# Stepwise mutation of a nanobody against competence protein ComFB

Target, ComFB from Candidatus Lambdaproteobacteria (possibly a single domain): MVLKTNRYLINGRSLERIRNICELMVIESIKKVMNEYPSFDQCSMCVEDVYALALSRIPATYAHLGSIILNKEVTDEDVESVVRFAITQVADHPKHN

Starting nanobody: QVQLQESGGGLVQAGGSLRLSCAASGRTFSVFGMGWFRQAPGKEREFVAAISWSGSRTYDADSVKGRFAISRDNAKNTVYLQMNSLKPEDTAVYYCAAILILSGRGNPEGYEYWGQGTQVTVSS

Here is the predicted structure of the unmutated complex.
């Protein structure tokens, strides 16, 4: 990856390694379940809409990349529920064209 | 988008049993976790039980543990609350509700859709 300007610096310290840990949970959940929905168009825009919608509905947990989180507030089952909801919403309101 | 309607309430003697049903309509019922709450006059709405969207995990309030059991039938779009060994203090209006993130199950504010409620009265 080539970075021209890093806007995530404070006093030379990069903040890019602080991530919402739910991002990967949402991604894995989408991959797991999206083929169960035949009315869902799996184009890049629709997948991106599902990702954004799901993340907007899940309480964020920000941590350093690679940190161990001992007491997660959101389970994989919760994330799957939100992802399934997001797929149905996007499938009902596609944004093609 | 989910509409919920409770049924099965009524008058029952202490020690008796009732089964409440919560019929749901809407295309997204099966993606929601579901919960039961109750509210006695002059009291705040109290968490009773919750079930995950798939039905694989259930949660009960300490006050009803061992006596009440939540279940669901996603093919029928219905959630049930089996209430056994009823006590006068179980008297309340019982509400079913739908939630996406079950970790918030104890907080009414986490629930997006609510039924109208059904009265349960337990006589001594």
């Amino acid at each position: 990856m080539v970075l021209k300007t890093n806007r995530y610096l404070i006093n030379g310290r990069s903040l890019e390694r602080i991530r919402n840990i739910c991002e990967l949970m949402v991604i894995e959940s989408i991959k797991k379940v999206m083929n169960e929905y035949p009315s869902f168009d799996q184009c890049s825009m629709c997948v991106e809409d599902v990702y954004a919608l799901a993340l907007s509905r899940i309480p964020a947990t920000y941590a350093h990349l690679g940190s161990i989180i001992l007491n997660k507030e959101v389970t994989d089952e919760d994330v799957e529920s939100v992802v399934r909801f997001a797929i149905t919403q996007v499938a009902d309101h596609p944004k093609h064209n | 988008q989910v509409q919920l309607q409770e049924s099965g309430g009524g008058l029952v003697q202490a020690g008796g049993s009732l089964r409440l049903s919560c019929a749901a309509s809407g295309r997204t019922f099966s993606v929601f976790g579901m919960g039961w709450f109750r509210q006695a006059p002059g009291k705040e709405r109290e968490f009773v039980a919750a079930i995950s969207w798939s039905g694989s995990r259930t949660y009960d309030a300490d006050s009803v543990k061992g006596r009440f059991a939540i279940s669901r039938d996603n093919a029928k779009n219905t959630v049930y609350l089996q209430m056994n060994s009823l006590k006068p203090e179980d008297t309340a209006v019982y509400y079913c509700a739908a939630i996406l993130i079950l970790s918030g199950r104890g907080n009414p504010e986490g629930y997006e859709y609510w039924g109208q409620g059904t009265q349960v009265t337990v006589s001594s």

The site centred on a target helix running from acidic Glu77 and Asp78, past Ser81 and Phe85, to Asp92. Target Arg57 and loop residues including Pro59 and Glu73 completed it. Residues are numbered sequentially along each chain, not by an antibody scheme. All structures and outcomes described here were predicted by computation, and none was measured.

At each step, a script mutated the template, meaning the best design so far. Only improvements were carried forward.

## 1. L100I

Set against the starting template, the L100I variant was predicted to bind far more weakly. Leu100 in CDR3 had packed against target Phe85 and hydrogen-bonded through its backbone to target Ser81. Isoleucine branches closer to the backbone and may have disturbed this fit, but the variant gave no reliable pose to examine.

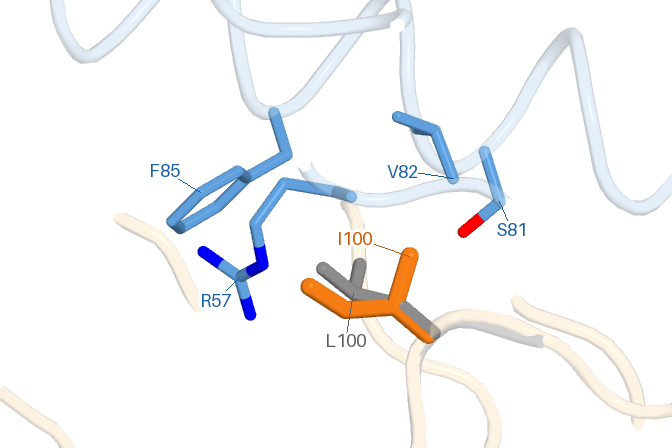
L100I near target Arg57, Ser81, Val82 and Phe85, with the old side chain in gray, the new one in orange and target residues in blue. In every panel, a dashed line is a polar contact in that particular model; only those that persist from model to model count as bonds in the text.

## 2. W53F

After W53F, the binder was expected to bind more tightly, and it became the template. Trp53 in CDR2 had lain against target Glu80, Ser81 and Arg84 and hydrogen-bonded to the Glu77 backbone. Phenylalanine gave up that bond but packed against all of these residues, suggesting that the smaller ring sat more comfortably on the helix.

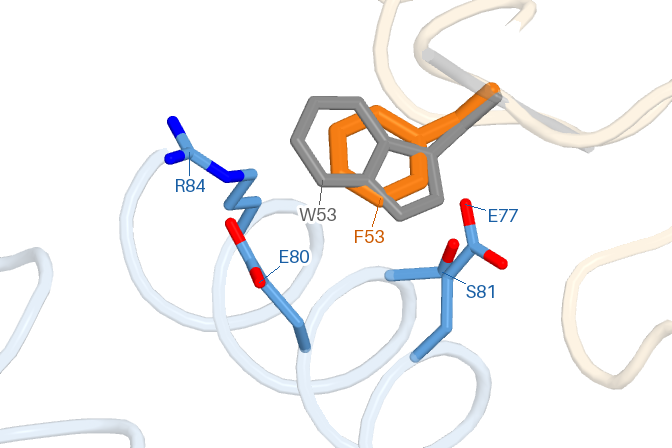
W53F beside target Glu77, Glu80, Ser81 and Arg84.

## 3. R27N

R27N left predicted binding essentially where it was. The CDR1 salt bridge to target Asp92 disappeared, and asparagine found no lasting partner. Binder Arg57 also lost its bridge to target Glu77, so neither ion pair appeared to contribute much.

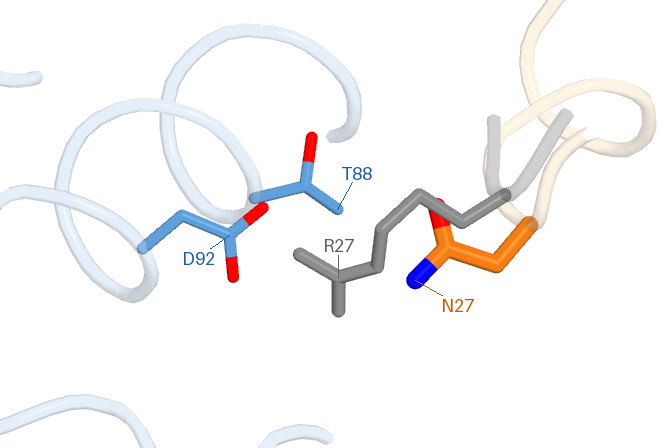
R27N with target Thr88 and Asp92.

## 4. F53I

Compared with the template, the F53I variant showed inferior modelled binding. Phe53 had spanned target Glu77, Glu80, Ser81 and Arg84, whereas isoleucine reached only Ser81. Hydrogen bonds from binder Val31 to target Ser81 and from binder Ser54 to target Glu77 were also lost. The shorter, branched side chain probably covered too little of the helix.

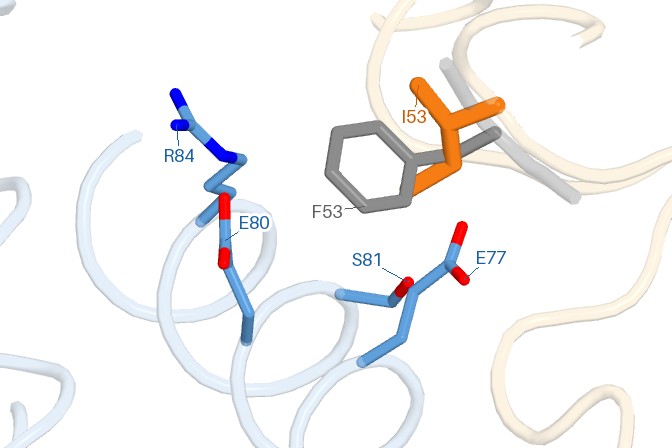
F53I facing target Glu77, Glu80, Ser81 and Arg84.

## 5. T28V

After T28V, the binder was predicted to bind as before. Thr28 in CDR1 had only grazed target Thr88. The similarly shaped but nonpolar valine packed against it, while binder Ser54 lost its hydrogen bond to target Glu77. These changes were either minor or offsetting.

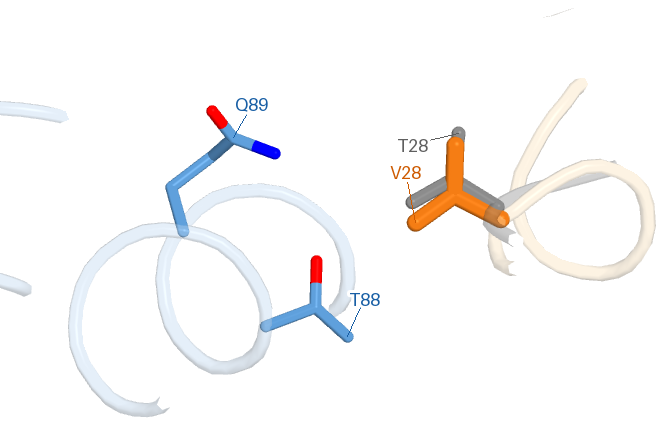
T28V near target Thr88 and Gln89.

## 6. V31P

V31P pushed predicted binding downward. Proline kept the CDR1 backbone hydrogen bond to target Ser81 and rested on Ser81 and Arg84, but lacked valine's contact with Phe85. At target Glu77, binder Ser54 gained a backbone hydrogen bond and binder Arg57 lost its salt bridge. Because that bridge had been dispensable in step 3, the lost hydrophobic contact or proline's rigidity was the likelier cause.

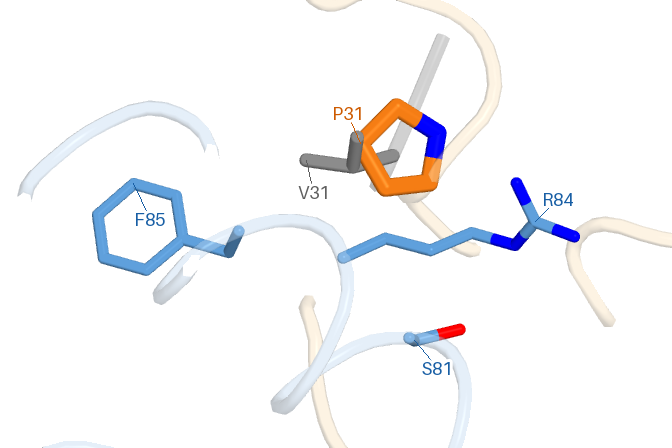
V31P against target Ser81, Arg84 and Phe85.

## 7. R57L

The R57L variant was indistinguishable from the template in computed binding. Binder Arg57 in CDR2 had formed a salt bridge with target Glu77, which leucine merely brushed. This again suggested a weak ion pair, as is common where water competes for the charges.

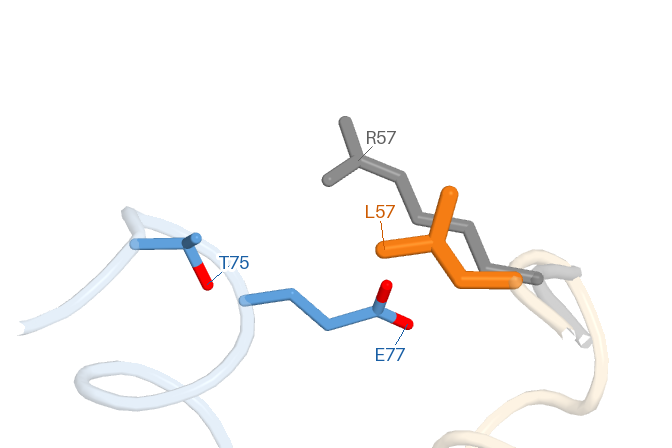
Binder mutation R57L near target Thr75 and Glu77.

## 8. S56K

After S56K, expected binding stayed about the same. Ser56 in CDR2 had hydrogen-bonded to target Glu77, while lysine made no persistent contact. Placing a positive charge near the glutamate was not enough to create a salt bridge.

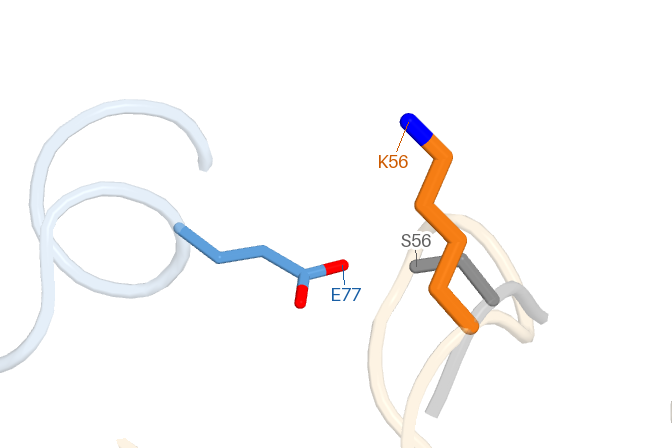
S56K beside target Glu77.

## 9. V31E and S54R

Together, V31E and S54R drove predicted binding down. Binder Glu31 retained the backbone bond to target Ser81 and the contact with Arg84, and added a hydrogen bond to Thr88, but left Phe85. Binder Arg54 exchanged serine's hydrogen bond to target Glu77 for a salt bridge with Glu80, close to the like-charged Arg84. Lost packing, repulsion or both could have been responsible, since neither mutation was tested alone.

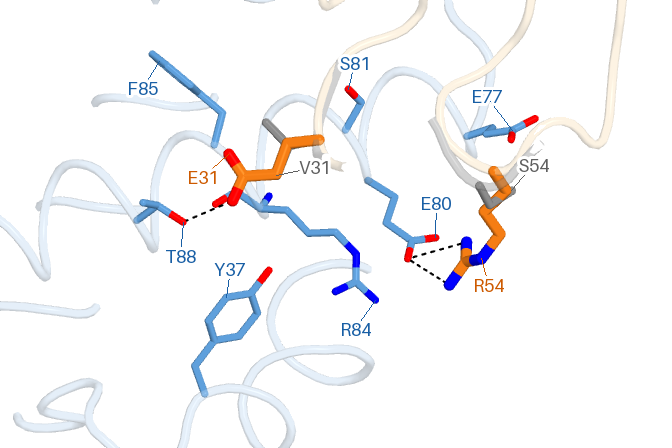
V31E and S54R among target residues including Glu77, Glu80, Ser81, Arg84, Phe85 and Thr88.

## 10. G104R

Set against the template, the G104R variant had superior predicted binding, and the mutation was kept alongside W53F. Gly104 in CDR3 had made no stable contact, whereas arginine lay against target Pro59. Binder Thr28 also settled onto target Thr88. The long side chain probably helped by extending the interface over a target loop.

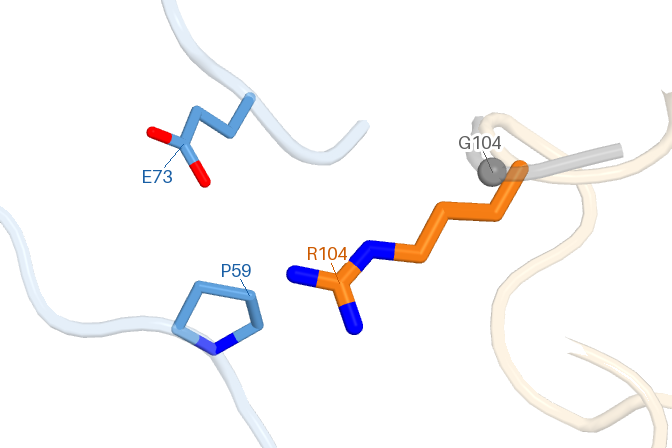
G104R with target Pro59 and Glu73.

## 11. L102M

After L102M, the binder was expected to bind more loosely. Residue 102 in CDR3 kept its backbone hydrogen bond to target Asp78. Its neighbour Ser103, however, lost both backbone and side-chain bonds to Asp78 and bonded to the target Glu73 backbone instead. Methionine may thus have acted indirectly, by shifting the loop's hold on the aspartate.

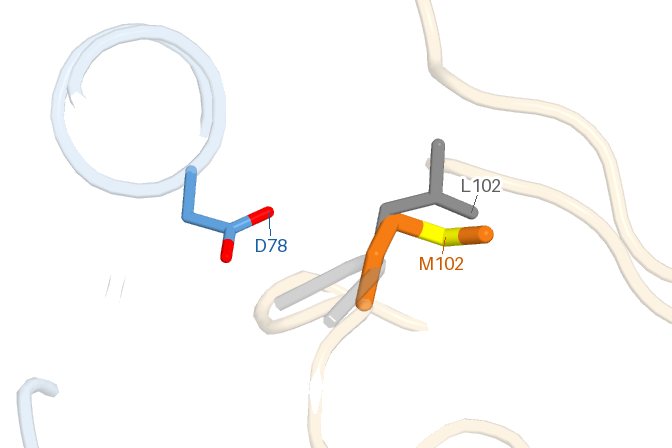
L102M near target Asp78.

## 12. S52Q

S52Q moved modelled binding in neither direction. Ser52 in CDR2 had hydrogen-bonded to target Glu77. Glutamine packed against that residue instead, and binder Phe53 ceased to do so, an apparently even exchange.

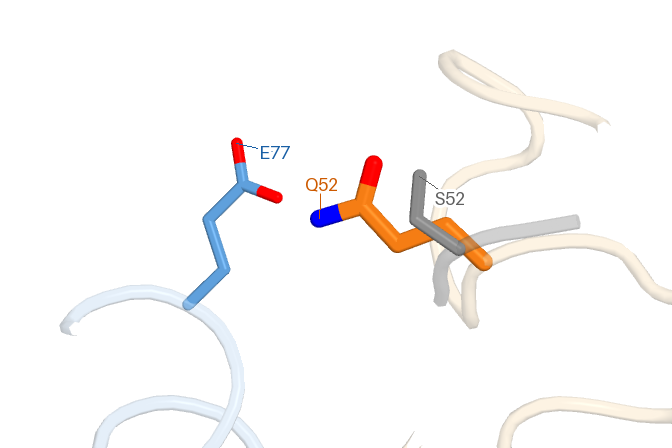
S52Q beside target Glu77.

## 13. S52Q and E112D

The variant combining S52Q and E112D roughly matched the template in predicted binding. Binder Gln52 again replaced Phe53 against target Glu77. In CDR3, Asp112 preserved the salt bridge that glutamate had made with target Arg57.

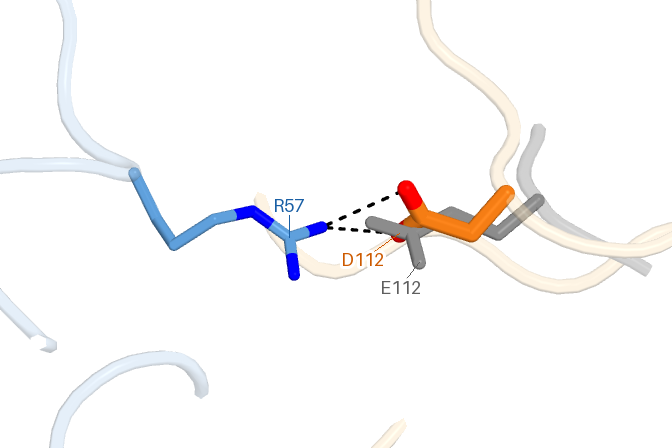
E112D facing target Arg57.

## 14. V31I and F53R

After V31I and F53R, the binder was predicted to bind much as before. Binder Ile31 lost the backbone bond to target Ser81 but packed against Ser81, Arg84 and Phe85. Binder Arg53 traded ring packing for a salt bridge with target Glu80, near the positive Arg84, and binder Ser52 lost its bond to target Glu77. Gains and losses may have balanced, so a ring at position 53 was not essential in this pairing.

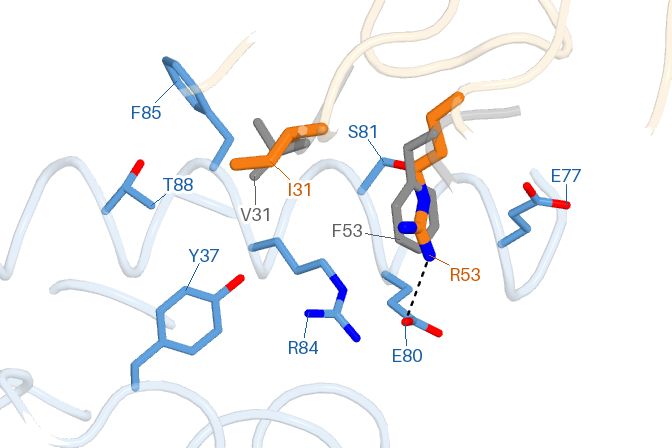
V31I and F53R among target residues including Glu77, Glu80, Ser81, Arg84 and Phe85.

## 15. S54T

S54T had essentially no effect on computed binding. In this template, Ser54 made only glancing contact with target Glu77, as did threonine, whose extra methyl group apparently found little to engage.

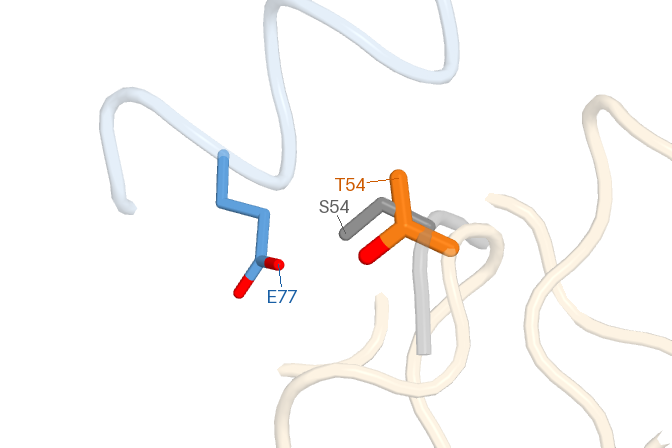
S54T near target Glu77.

## 16. E112D

The variant carrying E112D alone could not be distinguished from the template in predicted binding. The salt bridge to target Arg57 persisted, as in step 13, perhaps because the flexible arginine could accommodate the shorter acid.

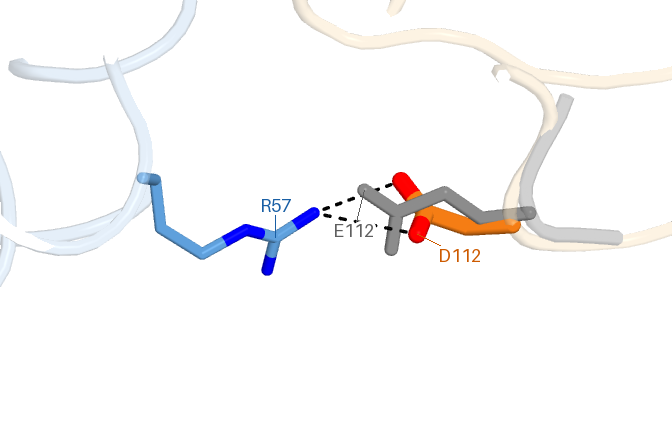
E112D with target Arg57.

## 17. M34V and S52Q

After M34V and S52Q, the binder was expected to bind more tightly, and both mutations were kept. Residue 34 in CDR1 made no sustained target contact before or after. Binder Gln52 replaced serine's hydrogen bond to target Glu77 with packing, and now also hydrogen-bonded to Asp78. Since S52Q alone had been neutral, Val34 may have adjusted the nanobody's internal packing so that glutamine could reach Asp78. An independent effect of M34V was not tested.

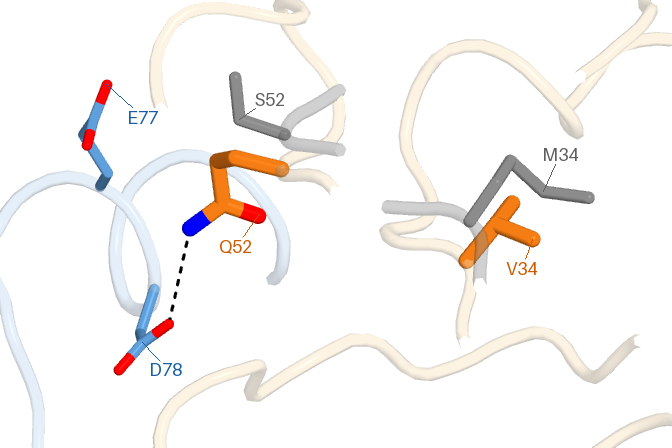
M34V and S52Q with target Glu77 and Asp78.

## Final design

The best design carried M34V, S52Q, W53F and G104R. It was predicted to bind far better than the starting nanobody, with moderate confidence in the modelled interface.

Final sequence: QVQLQESGGGLVQAGGSLRLSCAASGRTFSVFGVGWFRQAPGKEREFVAAIQFSGSRTYDADSVKGRFAISRDNAKNTVYLQMNSLKPEDTAVYYCAAILILSRRGNPEGYEYWGQGTQVTVSS

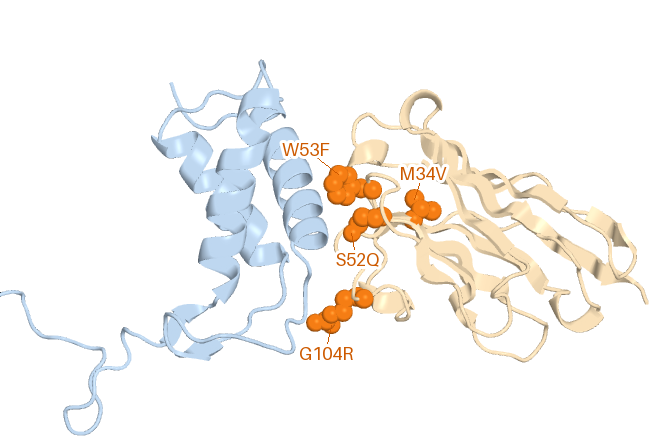
The final complex, with the target in pale blue, the binder in pale orange and side chains that differ from the start as orange spheres.

## What the predictions favored

The predictions favored nonpolar coverage of the target helix around Ser81, Arg84 and Phe85. Binder Leu100, Phe32 and a branched aliphatic residue at position 31 met Phe85, while phenylalanine at position 53 gave the best result among single substitutions there. They also favored hydrogen bonds to target Asp78 from the binder's Leu102 backbone, Ser103 and, in the presence of Val34, Gln52. A long, basic side chain suited position 104, where arginine lay on target Pro59 and, in the final model, paired with Glu73.

Binder positions 27, 28, 56 and 57 tolerated the substitutions tried, as did position 54 for threonine and position 112 for aspartate. The predictions argued most strongly against isoleucine at 100, and also against isoleucine at 53, methionine at 102 and proline at 31. Glutamate at 31 combined with arginine at 54 was likewise disfavored, its new polar contacts accompanied by lost packing on target Phe85 and a positive charge beside target Arg84.